# Recognition of an MmcQ-like protein by a minibinder

The target is a bacterial MmcQ-like protein.

Target sequence: MDFLSTQKYILNKHQAKEMFPSGPDMAVYKVCHKMFATLTAEGGVPRVSLKCDPDLALQLREQYPAVRPGFQMNKKHWNTIILDGSVPSAQIQRMIDHSYQLIVDNLPTADRDRLLAAKP

Starting binder sequence: SELLELMKELQRNQKLSDELHKRFSKVLEKAFKNASPDTKKAIIVFAKQLLRIYIRSQDDVKPDEETIKMIKEYEKLAEKLVKLIQ

A model of the two together, with the target as the first chain:
Amino acid sequence: MDFLSTQKYILNKHQAKEMFPSGPDMAVYKVCHKMFATLTAEGGVPRVSLKCDPDLALQLREQYPAVRPGFQMNKKHWNTIILDGSVPSAQIQRMIDHSYQLIVDNLPTADRDRLLAAKP
Amino acid sequence: SELLELMKELQRNQKLSDELHKRFSKVLEKAFKNASPDTKKAIIVFAKQLLRIYIRSQDDVKPDEETIKMIKEYEKLAEKLVKLIQ
């Protein structure tokens, strides 16, 4: 997946919001004010960072050289994917879905209820 | 100074909330506008560290040792910057 395809998939998640906390070099993606992804093209090769179950995060790093400990994040709970074409698109999409679901599953009940009630 | 008050709040919370980040950003923008070239370079370094702390603060887990260390080092940068912008 390239930068634009990754961005589009992230933004298609229900109620996903894009923000730029320090200018255009890094995009942050949130659901109910909680970050589930970052996306940057700084340095030429795009990178997406995603929350992950710690045991699964280690397995994915062993399976894919382009999956690294979260860049500038808690390395136990976050992976960074170098979008160099070596990680299949379907796998990147599953990792985006996983990150989103981890965040939604840990929302306060009121926020989750508002999220589920919100129209597409 | 306002920057040191924001820094005290960051130290108490050990997390950089969206609201606190906006307040830091406003103070830095104001200081940057008429700053000398050397002071502008210092503000840029300070702002880059602010982004790093912001990203790490978006995780809901308790601050780890690395985050606490980053905030302590950031306090030292804030003390130096206050002297440059006064």

All structures and binding changes here are computed predictions, not measurements.

## Helix 3 and the target's loops

In round 1, L51S/R56I/D64R makes predicted binding weaker. Leu51, on binder helix 3, rests against target Pro21 and Ser22, whereas serine offers only a hydrogen bond to Ser22. Binder Ile56 merely grazes target Gln72, and Arg64 reaches from a binder loop to target Asn74. Binder Asp59 also loses its salt bridge to target Lys51. Lost packing and charge pairing may outweigh the additions. The starting sequence remains the working design.

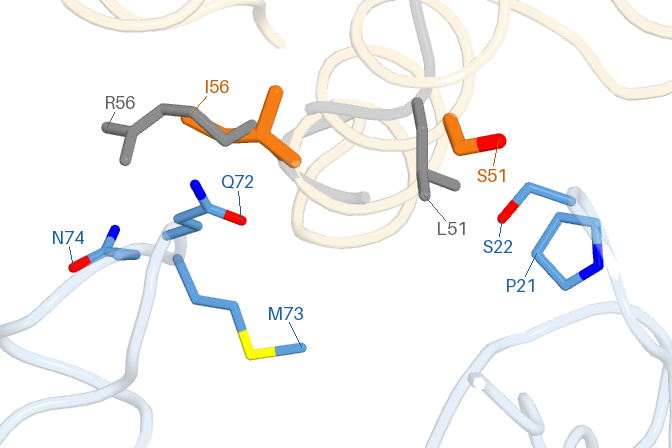
L51S and R56I near target Pro21, Ser22 and Gln72, with old side chains gray, new ones orange and target residues blue. The close-ups each come from a single predicted structure, whose polar contacts are dashed; the discussion ignores those that don't recur across predictions.

In round 2, with F46L/R52A/I55L, predicted binding goes up. All three sit on binder helix 3, where position 46 makes no lasting target contact. Ala52 lies against target Gln72 as arginine did, suggesting that a long, charged side chain is unnecessary. Leu55 keeps target Met35 and Met73 but leaves Met26 in this model. Leucine's shape may suit these flexible, nonpolar methionines, though no swap can be credited alone. All three are kept.

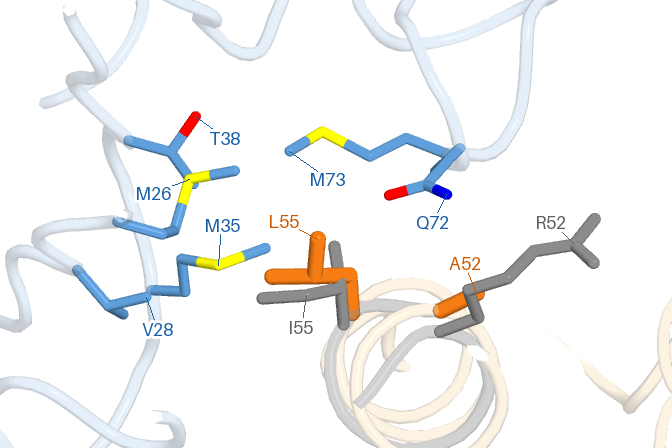
I55L and R52A beside target Met26, Met35, Gln72 and Met73.

Under L51R, in round 3, modelled affinity holds about steady. Arginine preserves leucine's packing against target Ser22 and Met26, adding a salt bridge to Glu42 and a hydrogen bond to Gln72. The cost of drawing polar groups out of water may cancel the benefit. The working design keeps Leu51.

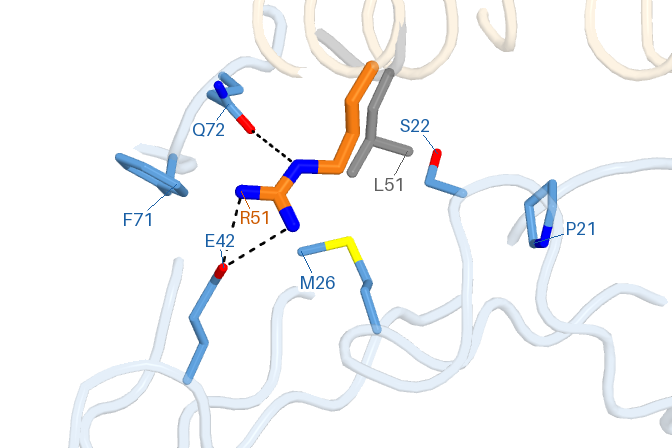
L51R among target Ser22, Met26, Glu42 and Gln72.

In round 4, the S25N/K48D/L51R variant's engagement with the target is predicted to intensify. On binder helix 2, Ser25 only brushes target Pro21, while the longer asparagine hydrogen-bonds to its backbone. Binder Asp48 lightly meets target Gln72, where lysine had no lasting contact, and Arg51 again engages target Glu42 and Gln72. Binder His21 gains a hydrogen bond to target Ser22. Since L51R alone changes little, the gain appears to need at least one of its companions. All three carry forward.

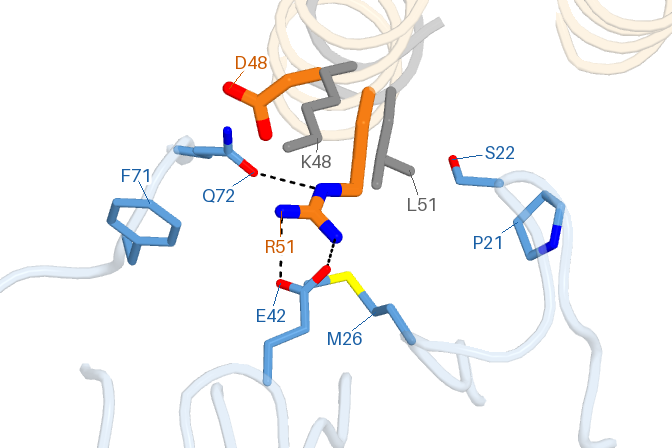
L51R and K48D near target Met26, Glu42 and Gln72.

## Around target Pro21, Met73 and Trp78

Carrying H21N/A52S/R56K in round 5, the binder is essentially unchanged in predicted binding. Asn21 trades histidine's packing and its bond to target Ser22 for a hydrogen bond to the target's Pro21 backbone. Ser52 adds a hydrogen bond to target Gln72. Lys56 leans on that same glutamine, giving up arginine's hold on target Met73. Gains and losses plausibly balance, and none of the swaps is kept.

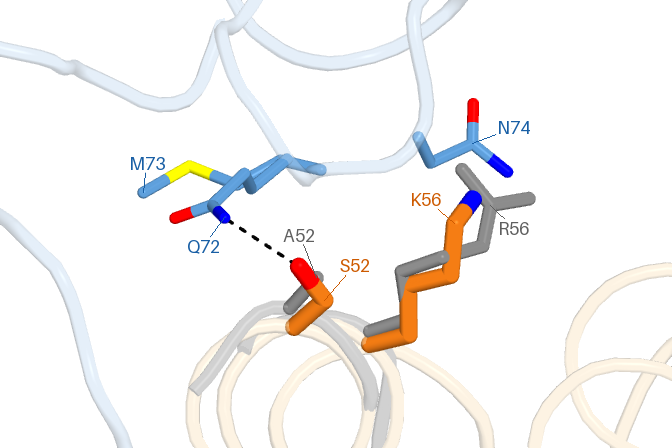
R56K and A52S beside target Gln72, Met73 and Asn74.

In round 6, the N25D/R56H variant's computed affinity sinks below the working design's. Binder Asp25 loses the hydrogen bond to the target's Pro21 backbone, probably because a carboxylate, unlike an amide, has no hydrogen to offer a carbonyl. Binder His56 still touches target Met73 but moves its backbone bond from there to Gln72. Either change could contribute, and both are dropped.

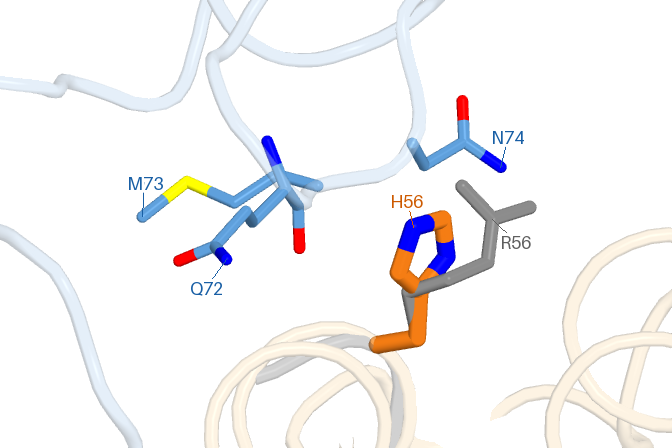
R56H beside target Gln72, Met73 and Asn74.

In round 7, L55Q/R56K/D59F makes predicted binding much weaker, and the binder cannot be placed reliably. In the working design, Leu55 nestles among target Met26, Met35 and Met73, and Asp59 hydrogen-bonds to target Trp78. Glutamine would bring a polar group into that oily patch, and phenylalanine cannot replace the bond. These are plausible causes, but neither is isolated. The swaps are discarded.

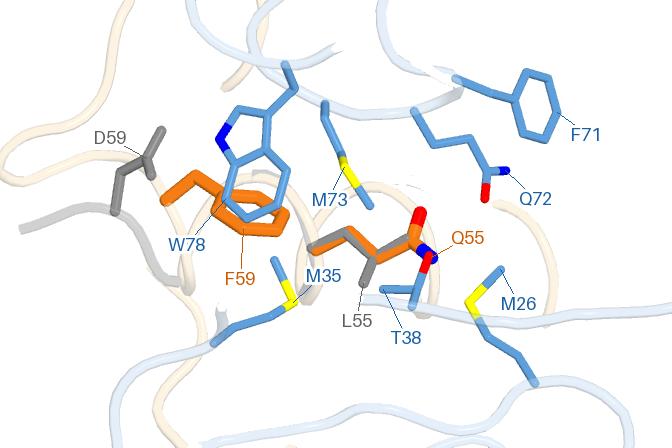
L55Q and D59F laid onto the earlier design's pose, near target Met26, Met35, Met73 and Trp78.

In round 8, with R56K/D59E/D64N, modelled binding goes down. Binder Lys56 here preserves arginine's contacts with target Met73. The longer Glu59 lies against target Met73, Asn74 and Trp78, but bonds to the Asn74 backbone instead of Trp78. Binder Asn64 loses a faint touch on target Asn74. Aspartate's shorter reach may suit position 59 better, and the working design stands.

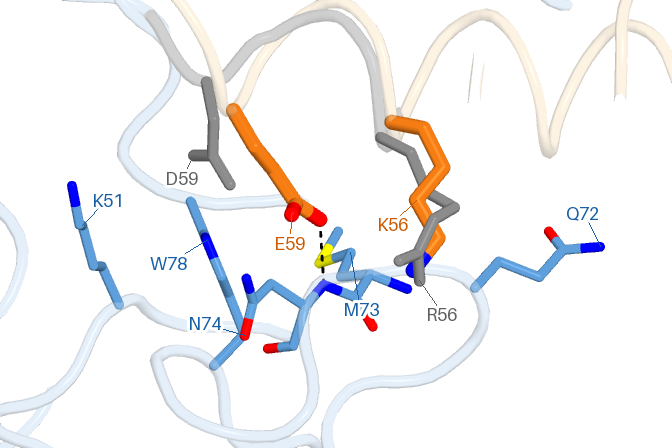
D59E and R56K near target Met73, Asn74 and Trp78.

## Helix 2 and the target's Pro21 loop

Under H21Y, in round 9, predicted affinity goes up. Like histidine, binder Tyr21 covers target Pro21 and Ser22, although the hydrogen bond to Ser22 disappears, as does that between binder Tyr54 and target Lys30. Meanwhile, binder Asp18, Lys22 and Asn25 settle against target Met19, Pro21 and Ser22, respectively. Aromatic rings pair well with proline, and broader packing seems to outweigh the lost bonds. Tyr21 is kept.

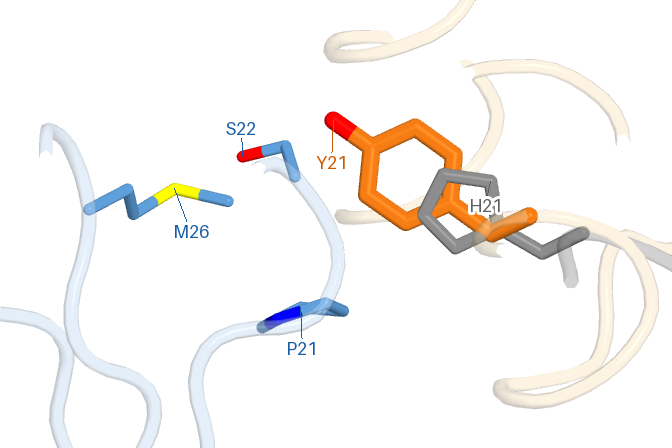
H21Y beside target Pro21, Ser22 and Met26.

In round 10, the K22I/Y74T variant is expected to engage the target more strongly. Binder Ile22 meets target Pro21 as lysine did, perhaps giving the ring a firmer nonpolar partner. Position 74, on binder helix 4, has no lasting target contact with either side chain, though it could act indirectly. Elsewhere, binder Leu55 gains contact with target Gln72, while Arg56 loses its bond to target Met73. Both swaps carry forward, their contributions unseparated.

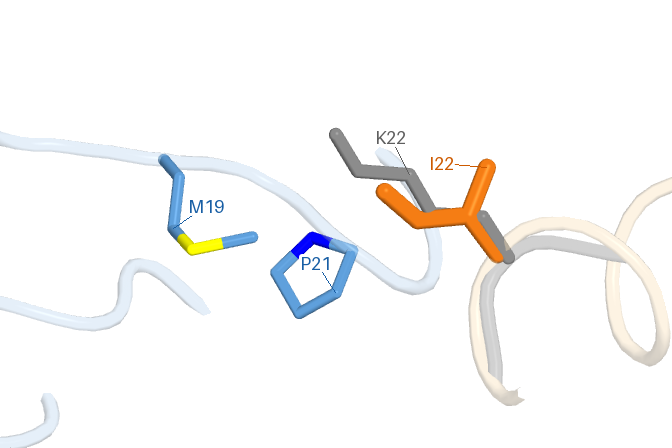
K22I beside target Met19 and Pro21.

## Helix 3 and its surroundings

Carrying R51Q/Y54E/R56M in round 11, the binder is greatly impaired in predicted binding. It docks differently: Gln51 moves to target Lys34 and Met35, Glu54 pairs with that lysine, and Met56 finds no steady partner. Arginine's salt bridge to target Glu42 is gone, as is tyrosine's cover of target Pro21 and Met26. The new contacts appear to be poor substitutes, and the swaps are dropped.

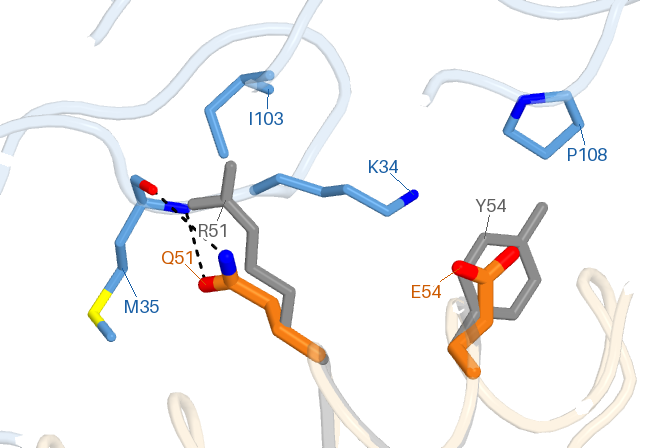
R51Q and Y54E near target Lys34 and Met35, with the old binder laid onto the new pose.

In round 12, the Q11V/S17T/Q49G variant's computed affinity stays about level with the working design's. These binder positions lie in helix 1, a loop and helix 3, respectively. None holds the target before or after, which may explain the tolerance. Binder Arg56 regains its bond to the target's Met73 backbone without evident benefit. The swaps are not kept.

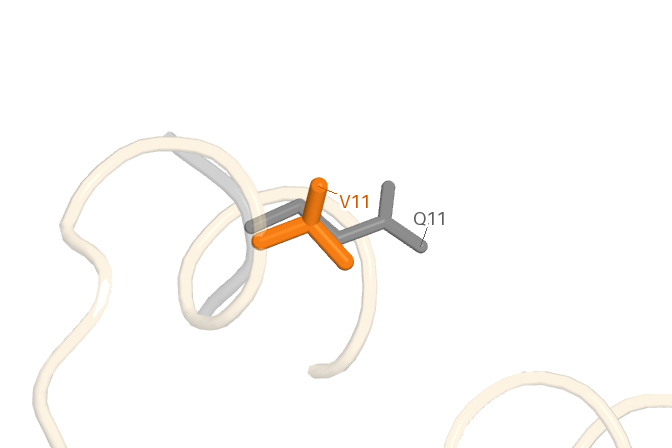
Q11V, with no target residue close enough to draw.

In round 13, I44L/V82A makes predicted binding little different. Neither binder position, on helices 3 and 4, has a steady target partner in either form, and the fold seems to accommodate these nonpolar replacements. The working design stays as it is.

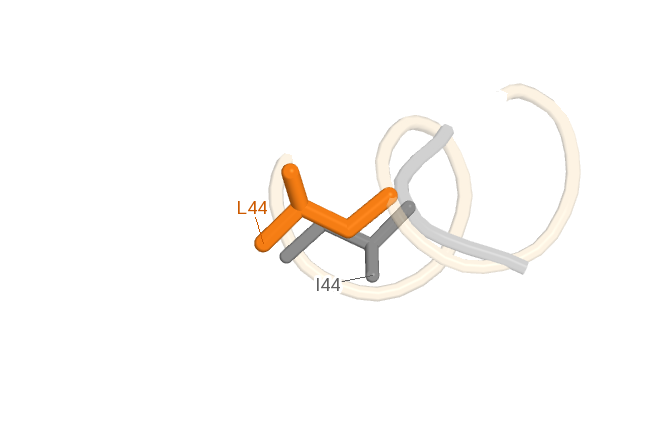
I44L, with no target residue near enough to show.

In round 14, with R51E/A52V/Q58Y, predicted binding falls sharply. No dependable bound arrangement emerges, so only the old contacts offer clues. Binder Glu51 would face the like charge of target Glu42, Val52 would add bulk against target Gln72, and Tyr58 would replace a glutamine that hydrogen-bonds to target Lys30 and touches Met35. Any could contribute, and none is kept.

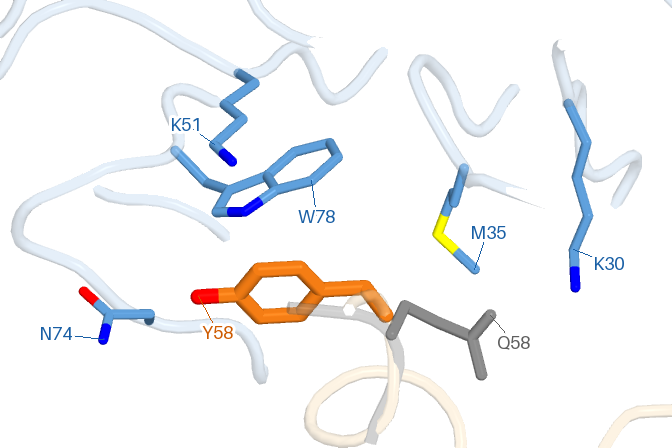
Q58Y near target Lys30, Met35 and Trp78.

Under Y54R, in round 15, modelled affinity drops steeply, and the binder's placement becomes uncertain. This lone swap removes the ring lying against target Pro21 and Met26. Together with the glutamate in round 11, it suggests that this nonpolar surface suits an aromatic ring better than a charge of either sign. Binder Tyr54 stays.

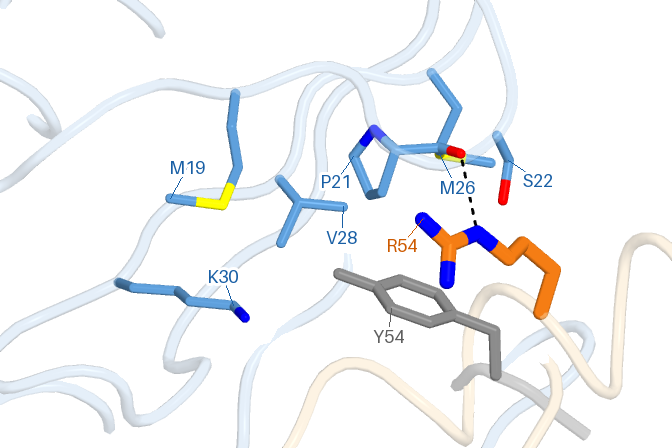
Y54R among target Pro21, Met26 and Lys30.

In round 16, the D48S/R51Y variant's engagement is predicted to fade greatly. In the working design, Asp48 now hydrogen-bonds to target Gln72 through both backbone and side chain, a hold that Ser48 loses. Binder Tyr51 retains target Met26 but forfeits the Glu42 salt bridge and the Gln72 bond. Dismantling this polar network probably explains the decline, and both swaps are rejected.

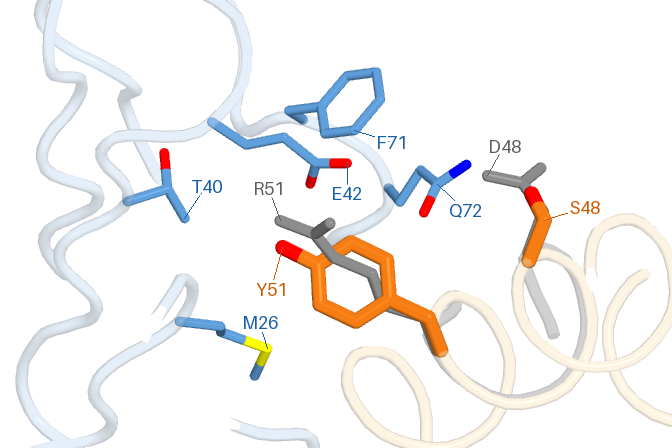
R51Y and D48S near target Met26, Glu42 and Gln72.

## The whole interface

The best design comes from round 10 and is predicted to bind far better than the start. It carries H21Y/K22I/S25N/F46L/K48D/L51R/R52A/I55L/Y74T.

Final sequence: SELLELMKELQRNQKLSDELYIRFNKVLEKAFKNASPDTKKAIIVLADQLRAIYLRSQDDVKPDEETIKMIKETEKLAEKLVKLIQ

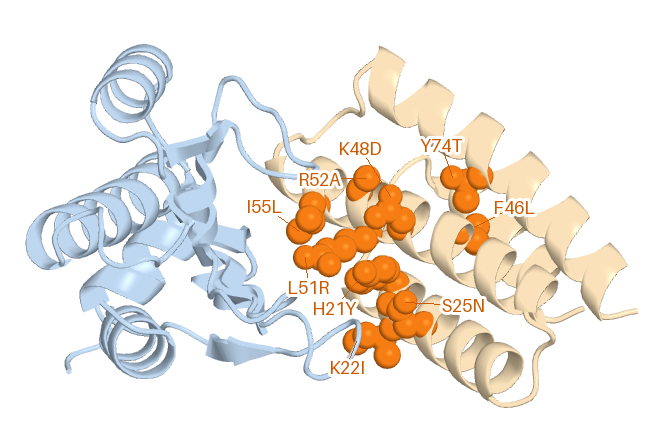
The final complex, with the target pale blue, the binder pale orange and side chains that differ from the start as orange spheres.

The predictions favor a nonpolar center with matched polar groups around it. Target Pro21 is best covered by aromatic binder residues Tyr21 and Tyr54 and aliphatic Ile22, with Asn25 donating a hydrogen bond to its backbone. Binder Leu55 suits the target's Met26, Met35 and Met73, and a small Ala52 suffices beside target Gln72.

At the rim, the favored binder offers Arg51 to target Glu42 and Gln72, Asp48 to target Gln72, Asp18 and Gln58 to target Lys30, and Asp59 to target Trp78.

The predictions argue against a charge at binder position 54. Less directly, since the swaps come in groups, they disfavor a polar residue at 55, an acid at 25 or 51, a larger residue at 59, and losing Asp48 and Arg51 together. Extra polar contacts alone do not ensure stronger predicted binding.